The target was a TNase-like domain-containing protein from Acidovorax, and the sequence used may represent a single domain of it.

Target sequence: MPLTTATLLCLVVAIHDGDSFRARCADVTRNEETFVAVRAIDAPEMRQPFGELSHKSLVNLCLIPQKVKLSNITVDVFGRTVADVECQGKDAATEQLRAGMAWYDPKVGLGYEALADVQLRAQAAGRGLWAQTSPLPPWDWRETRKKRP

Starting minibinder sequence: EDEDEDEDEDEEEEEEKYGPRPRPRELVARLRALGITDEPAARALREQSRARPGLSRSTRLYVRVVGEVLLQ

The two are predicted to dock like this:
């Protein structure tokens, strides 16, 4: 659940992958960058098939306009700011799912179940990563990476 | 082999996926700037840590230290 009801306006500095980015946000702490994770989705890893396309999708959605709005803000165990992210007036999680550029994360909890339907529609339409015969979700991809380069 | 799930490998996977974490005092300062009260934040992090299997020892320690800083 969110730790505050405040909205936070941020300027995107760089996109990390298809579901996370660094931003400078309108808070009182030194203009430091905040690492933001888009709630409810898990994007392909950068080295995973569609990882670079997923990254580029978020660049076009959130970095090009640069100005984004965070709401329902919380923090996770990794110290990331987790939020609903609005870019160009659109929900970033919804747009990444609609485009087939991320997976819905059912562990997100209550209130986000409608995003599963967005994913199902992208699957049925063969969009993005759903054009693959047997796409591997990022959590399974991470399990297959057991060795250091 | 089960050796592939070494704590060090879990920490590396976490950092690659989730990025660098802020120092505990920096995170707490950010939370306070957002108006987030200390005890609810500490509780939320602890609950998340308990609910997620496979977190590295380093991440579980981080949650504990952040909680300590929040409650100073």
């Amino acid at each position: 659940m969110p730790l505050t009801t405040a909205t936070l306006l941020c300027l995107v500095v760089a996109i990390h992958d298809g579901d996370s980015f660094r931003a400078r946000c309108a808070d009182v702490t030194r203009n430091e960058e905040t690492f933001v994770a888009v709630r409810a989705i898990d994007a392909p890893e950068m080295r995973q098939p569609f990882g670079e396309l997923s990254h580029k999708s978020l660049v076009n959605l959130c970095l090009i306009p640069q100005k984004v709005k965070l709401s329902n803000i919380t923090v996770d165990v990794f110290g990331r700011t987790v939020a609903d992210v609005e870019c160009q007036g659109k929900d970033a999680a919804t747009e990444q799912l609609r485009a087939g550029m991320a997976w819905y994360d059912p562990k997100v909890g209550l209130g986000y179940e409608a995003l599963a339907d967005v994913q199902l529609r992208a699957q049925a339409a063969g969009r993005g990563l759903w054009a693959q015969t047997s796409p591997l979700p990022p959590w399974d991809w991470r399990e297959t990476r057991k060795k250091r380069p | 082999e089960d050796e592939d799930e070494d704590e060090d490998e879990d920490e590396e996977e976490e950092e690659e996926k989730y990025g660098p974490r802020p120092r505990p005092r920096e995170l707490v300062a950010r939370l306070r700037a957002l108006g987030i009260t200390d005890e609810p934040a500490a509780r939320a992090l602890r609950e998340q840590s308990r609910a997620r299997p496979g977190l590295s020892r380093s991440t579980r320690l981080y949650v504990r230290v952040v909680g300590e800083v929040l409650l100073q």

All structures and binding outcomes described here were computed, and none was measured.

The first variant, Y18S, was predicted to bind more weakly than the starting design. Tyr18, in the binder's first helix, had lain against target Phe78 and Arg80. Serine still reached Arg80 but lost Phe78. Elsewhere, binder Glu13 met target Arg142, and binder Ile36 left target Thr4. The likely cost was removal of the aromatic ring, whose broad face can cover a neighbouring phenylalanine as a small hydroxyl side chain cannot. The starting design remained the incumbent, the best design so far.

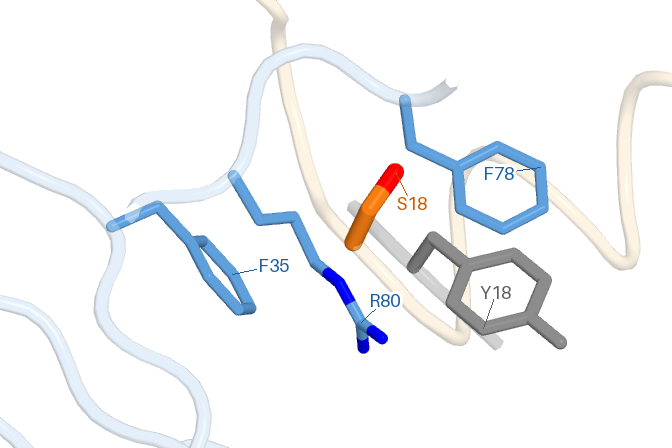
Y18S near target Phe78 and Arg80, with the old side chain in gray, the new one in orange and target residues in blue. These views use one predicted model apiece and draw its polar contacts as dashes; only those that persist from model to model count as bonds in the text.

Q48W produced a large predicted loss. In the binder's third helix, Gln48 had donated a hydrogen bond to the backbone of target Val75 while resting against Val77. With tryptophan, the complex could not be modelled reliably, so there were no new contacts to interpret. A rigid double ring may simply have been too bulky for a place occupied by a slender, flexible amide.

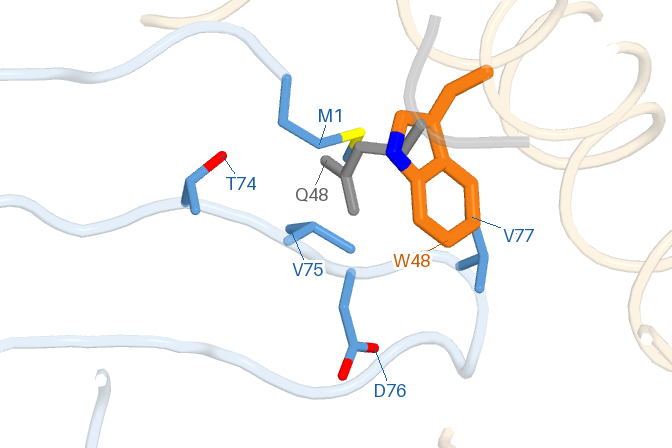
Q48W beside target Val75, Asp76 and Val77.

L34F was predicted to be neutral. Leu34, in the second helix, had touched target Leu8 and Asp27, whereas phenylalanine touched only Leu8. Keeping the nonpolar pairing was apparently sufficient, and the larger ring offered no advantage. A tie did not displace the incumbent, so leucine stayed.

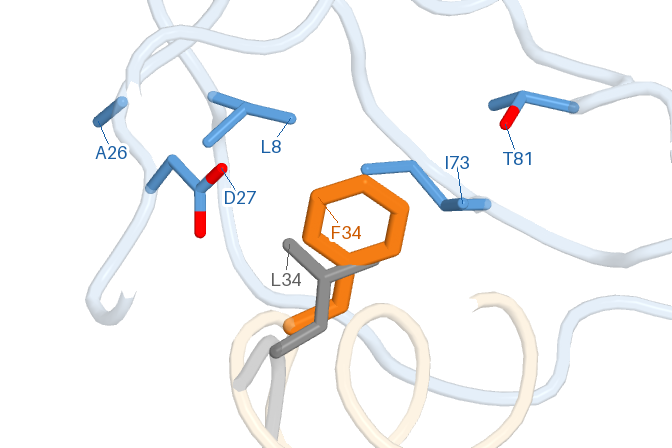
L34F with target Leu8, Asp27 and Ile73.

K17R also left the ranking essentially unchanged. Binder Lys17, in the first helix, had formed salt bridges with an acidic cluster on the target, comprising Asp19, Asp42 and Glu45, despite lying against the positively charged Arg142. Arginine kept the bridges to Asp42 and Glu45, lost Asp19 and added a backbone hydrogen bond with target His16. Binder Glu16 also paired with target Arg47. Either basic side chain seemed able to complement the cluster, and lysine was retained.

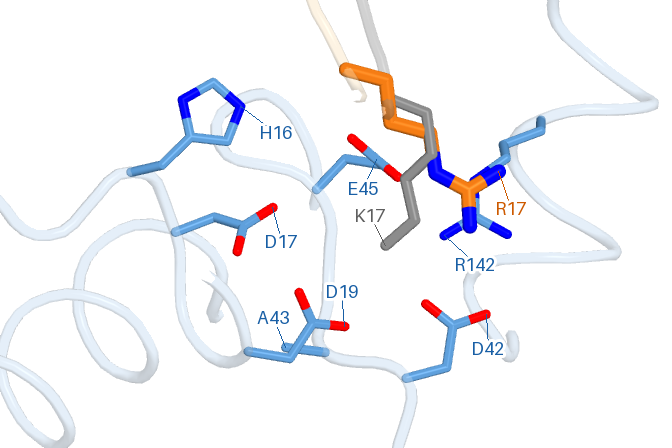
K17R among target His16, Asp19, Asp42, Glu45 and Arg142.

L31R was far less likely to bind, by the model. Leu31, in the binder's second helix, had made a hydrophobic contact with target Val75, and the arginine variant yielded no dependable binding arrangement. Burying a charge against valine would mean stripping away its water without supplying a polar partner, a plausible reason for the loss.

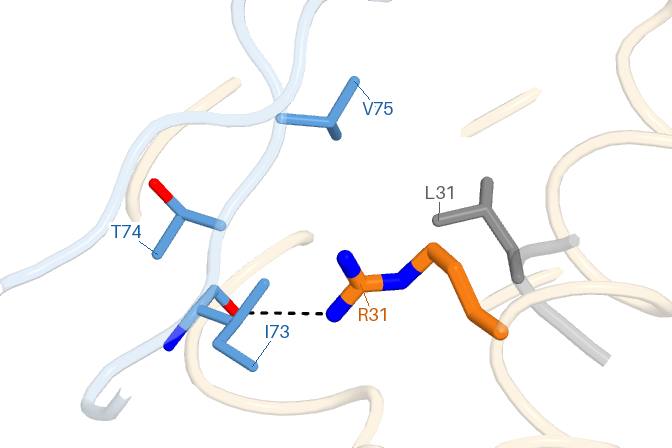
L31R next to target Ile73, Thr74 and Val75.

V63I ranked lower than the incumbent. Both the original valine and the isoleucine, in the binder's fourth helix, contacted target Val77, so the contacts did not explain the difference. The fit may already have been too close to admit an extra methylene group.

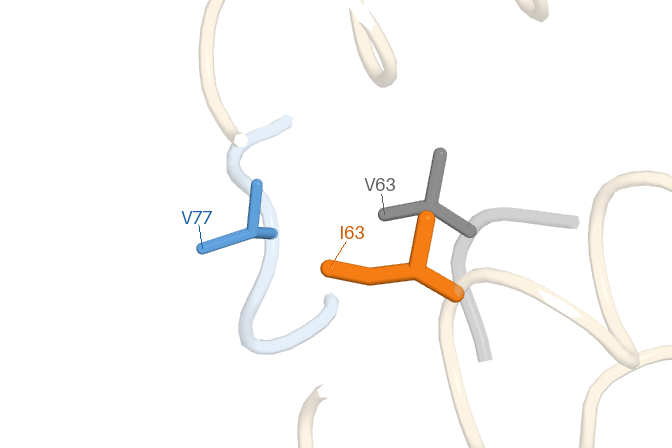
V63I opposite target Val77.

Y18D was predicted to be strongly deleterious. Whereas binder Tyr18 had covered target Phe78 and Arg80, aspartate left the binder's placement uncertain. A carboxylate might seem a natural partner for Arg80, but this mutation fared worse than serine had. Both removed the ring, and aspartate probably added the penalty of a charge beside the hydrophobic Phe78.

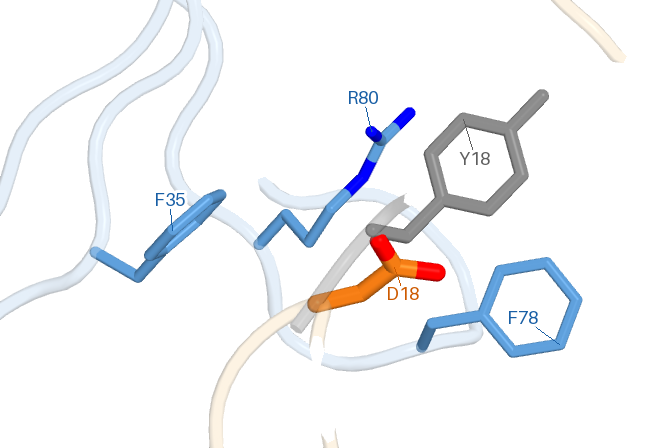
Y18D with target Phe35, Phe78 and Arg80.

With R52Q, predicted binding stayed about level. Arg52, in a binder loop, had leaned on target Phe78, while the shorter glutamine only grazed Val77 and Phe78. Binder Gln48 gained a hydrogen bond to the backbone of target Val77. Either the arginine contact contributed little or the new bond offset its weakening. The mutation was not kept.

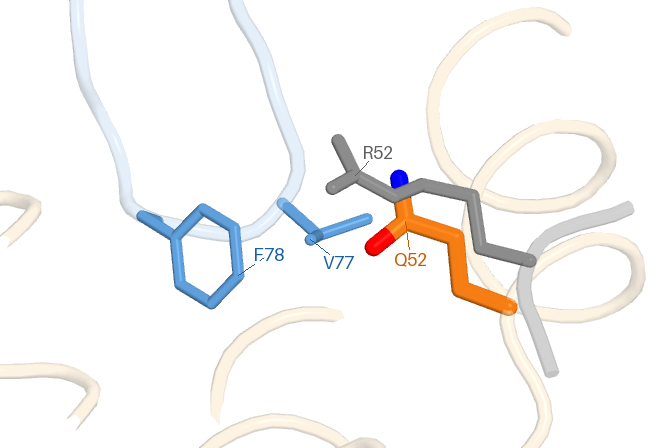
R52Q near target Val77 and Phe78.

L45W ranked far below the incumbent. Leu45, in the binder's third helix, had sat against target Val75 and Asp76, and no reliable complex emerged with tryptophan in its place. As with Q48W on the same helix, the result suggested that there was little room for a large ring facing this target strand.

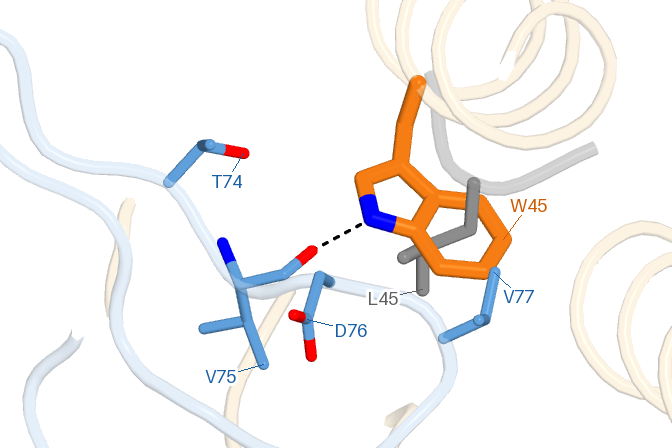
L45W beside target Val75, Asp76 and Val77.

E5D was neutral in the prediction. Position 5 lay in the acidic beginning of the binder's first helix, and neither glutamate nor aspartate engaged the target consistently. Binder Lys17 ceased to rest against target Arg142, without evident consequence. Shortening a side chain with no partner made little difference, and the incumbent stood.

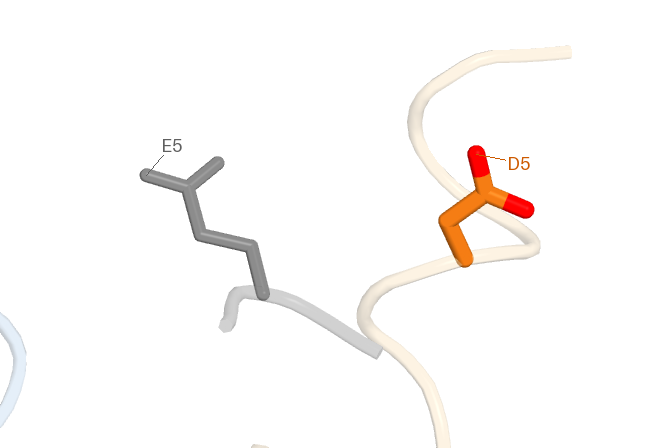
E5D, with the old binder superimposed on the new pose and no target residue near enough to draw.

L27M was predicted to bind more weakly. Leu27, in the binder's second helix, had contacted target Val75. Methionine preserved that contact and extended to Gly79, while binder Gln48 gained a hydrogen bond to the backbone of target Val77. These additions did not account for a loss. One possibility was that flexible methionine paid more to become ordered, or fitted less snugly, than branched leucine.

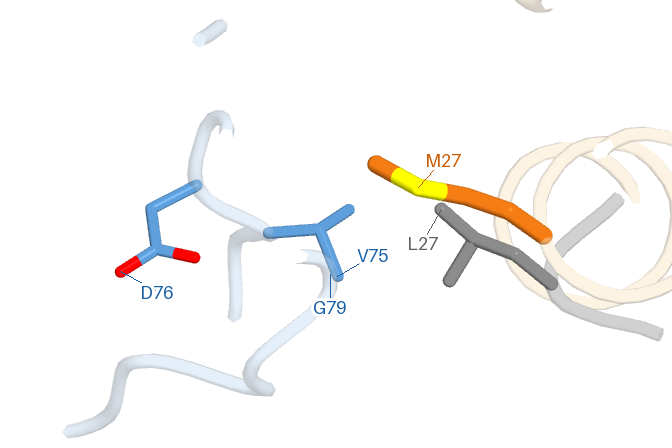
L27M with target Val75, Asp76 and Gly79.

I36R brought neither a predicted gain nor a loss. Ile36, in the loop after the binder's second helix, had rested on Leu3 and Thr4 near the target's amino terminus. Arginine merely brushed Thr4. That a hydrophobic contact could be surrendered so cheaply suggested a peripheral position, where a charge could remain in water. Isoleucine was retained.

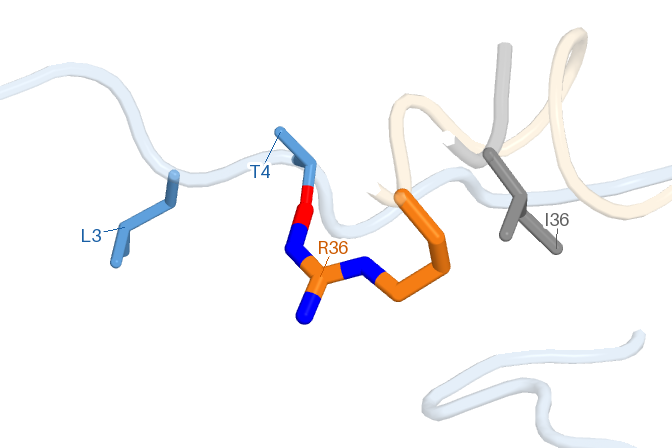
I36R near target Leu3 and Thr4.

E5Q ranked alongside the incumbent and was not adopted. Like the glutamate it replaced, glutamine had no lasting contact with the target, and binder Lys17 again lost its contact with target Arg142. Together with E5D, this indicated that neither the precise length nor the charge of this side chain mattered much.

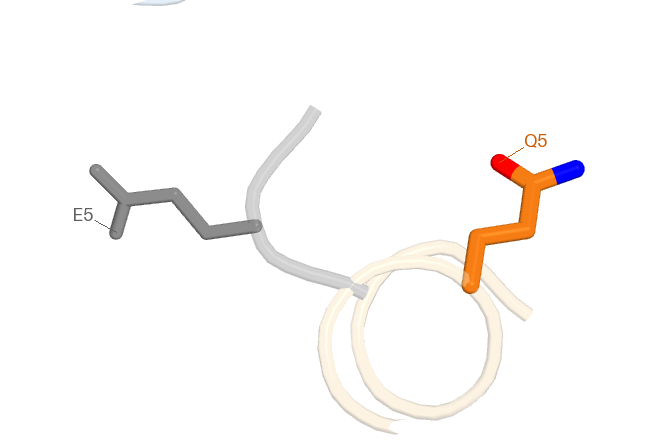
E5Q, with the old binder overlaid on the new pose and no target residue within drawing range.

L31I was predicted to be beneficial and became the incumbent. Isoleucine contacted target Val75 just as leucine had, but the surrounding interface shifted. Binder Leu27 reached target Gly79, binder Leu45 reached target Met1, and binder Ile36 exchanged target Leu3 and Thr4 for Pro2. Binder Gln48 lost its hydrogen bond to the Val75 backbone, which was evidently dispensable. Isoleucine branches closer to the main chain than leucine and may have seated the second helix more favorably. Unlike arginine at this position, it changed the shape while preserving the hydrophobic character.

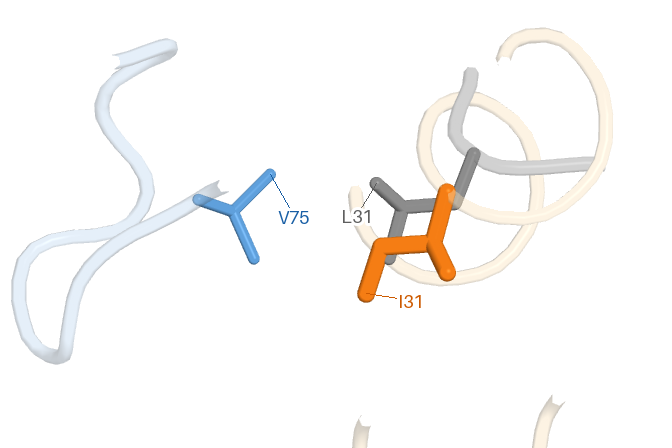
L31I against target Val75.

A33E, made on the L31I background, gave a predicted loss and was discarded. Ala33, in the binder's second helix, had only skimmed target Asp27, and glutamate did the same. Binder Leu45 also lost its contact with target Met1. Repulsion between the new carboxylate and Asp27 was a reasonable explanation, since charges act beyond the range of close contact.

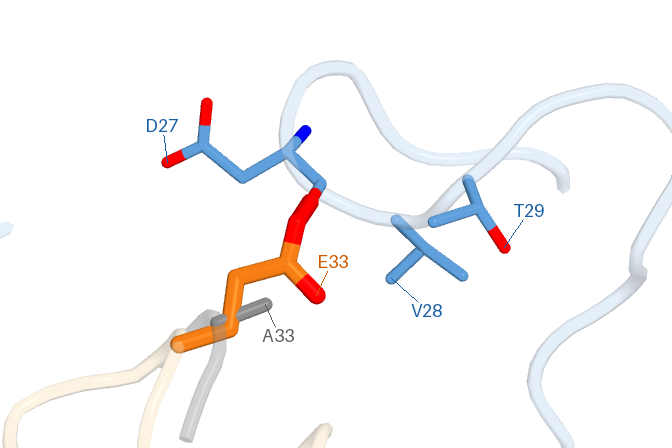
A33E near target Asp27, Val28 and Thr29.

E13I, also added to L31I, was predicted to bind more tightly and was carried forward as the new incumbent. In the previous incumbent, Glu13 of the binder's first helix had both lain against target Lys146 and formed a salt bridge with it. Isoleucine kept the packing without the bridge. An exposed ion pair often contributes little because water competes for both charges, whereas the hydrocarbon stem of lysine can serve as a nonpolar surface. Better contact with that stem, or less repulsion within this very acidic helix, might have produced the gain.

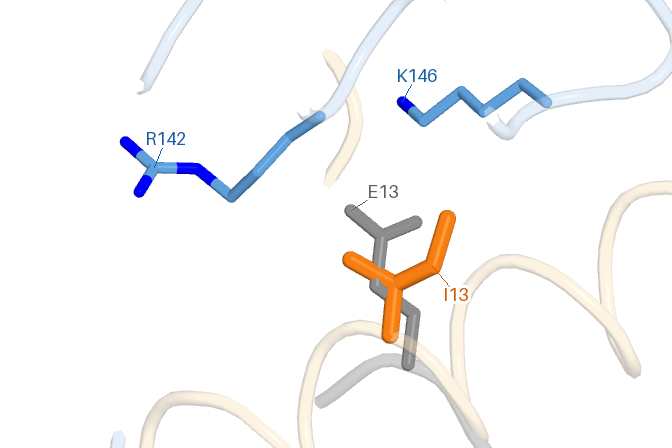
E13I with target Arg142 and Lys146.

L45F, introduced into E13I/L31I, ranked lower and was rejected. In this background, binder Leu45 contacted only target Asp76, while phenylalanine spread across Met1, Val75, Asp76 and Val77. The wider contact was therefore no guide to the outcome. Taken with the larger loss from tryptophan, albeit in an earlier background, it suggested that aromatic bulk here disturbed the fit of the third helix.

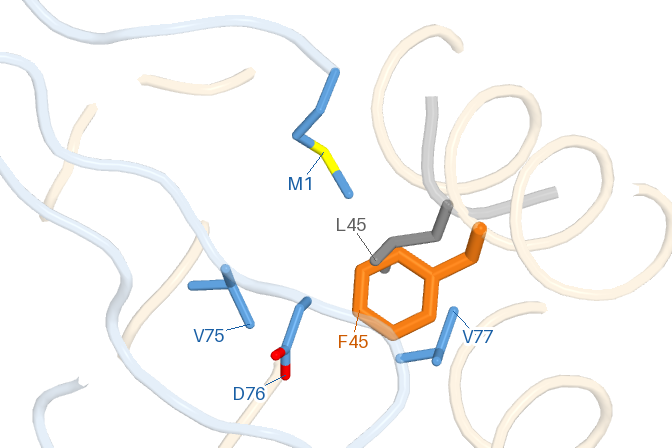
L45F among target Met1, Val75, Asp76 and Val77.

The best design overall was thus E13I/L31I. It ranked far above the starting design, and its interface was modelled with confidence.

Final sequence: EDEDEDEDEDEEIEEEKYGPRPRPRELVARIRALGITDEPAARALREQSRARPGLSRSTRLYVRVVGEVLLQ

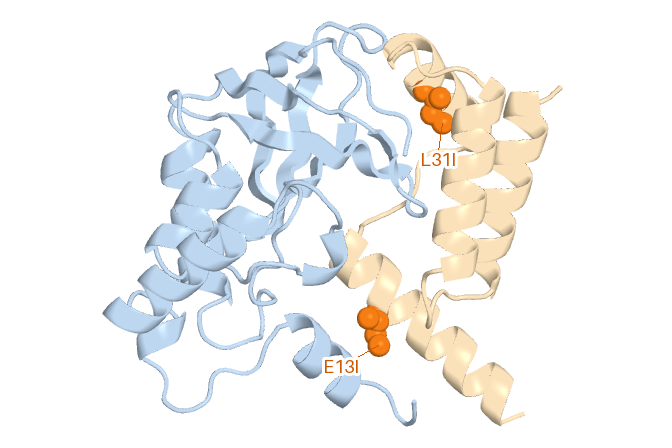
The final complex, with the target in pale blue, the binder in pale orange and the side chains changed from the start as orange spheres.

The predictions favored a binder that closely enclosed the target segment from Val75 to Arg80, mainly with nonpolar side chains of moderate size. Target Val75 was met by binder Leu27 and Ile31, where branched aliphatic residues were preferred, and Asp76 by binder Leu45. Target Val77 was surrounded by binder Gln48, Leu55, Thr59 and Val63, although positions 55 and 59 were never varied. The place for an aromatic ring appeared to be binder position 18, where tyrosine covered target Phe78 and Arg80.

On the charged part of the target, the predictions supported lysine or arginine at binder position 17, facing the acidic cluster around Asp19, Asp42 and Glu45. Binder Glu16, which was not varied, paired with target Arg47 and Arg145 in the final model. Beside target Lys146, isoleucine at binder position 13 was favored over glutamate. Binder positions 5, 34, 36 and 52 tolerated the substitutions tried.

The changes to avoid, by the model, were large rings at binder positions 45 and 48, arginine at 31, small polar or acidic residues at 18, and glutamate at 33 near target Asp27. Even methionine at 27 and isoleucine at 63 were disfavored. Across these variants, the predictions appeared to reward a side chain's fit more than the extent of its contacts.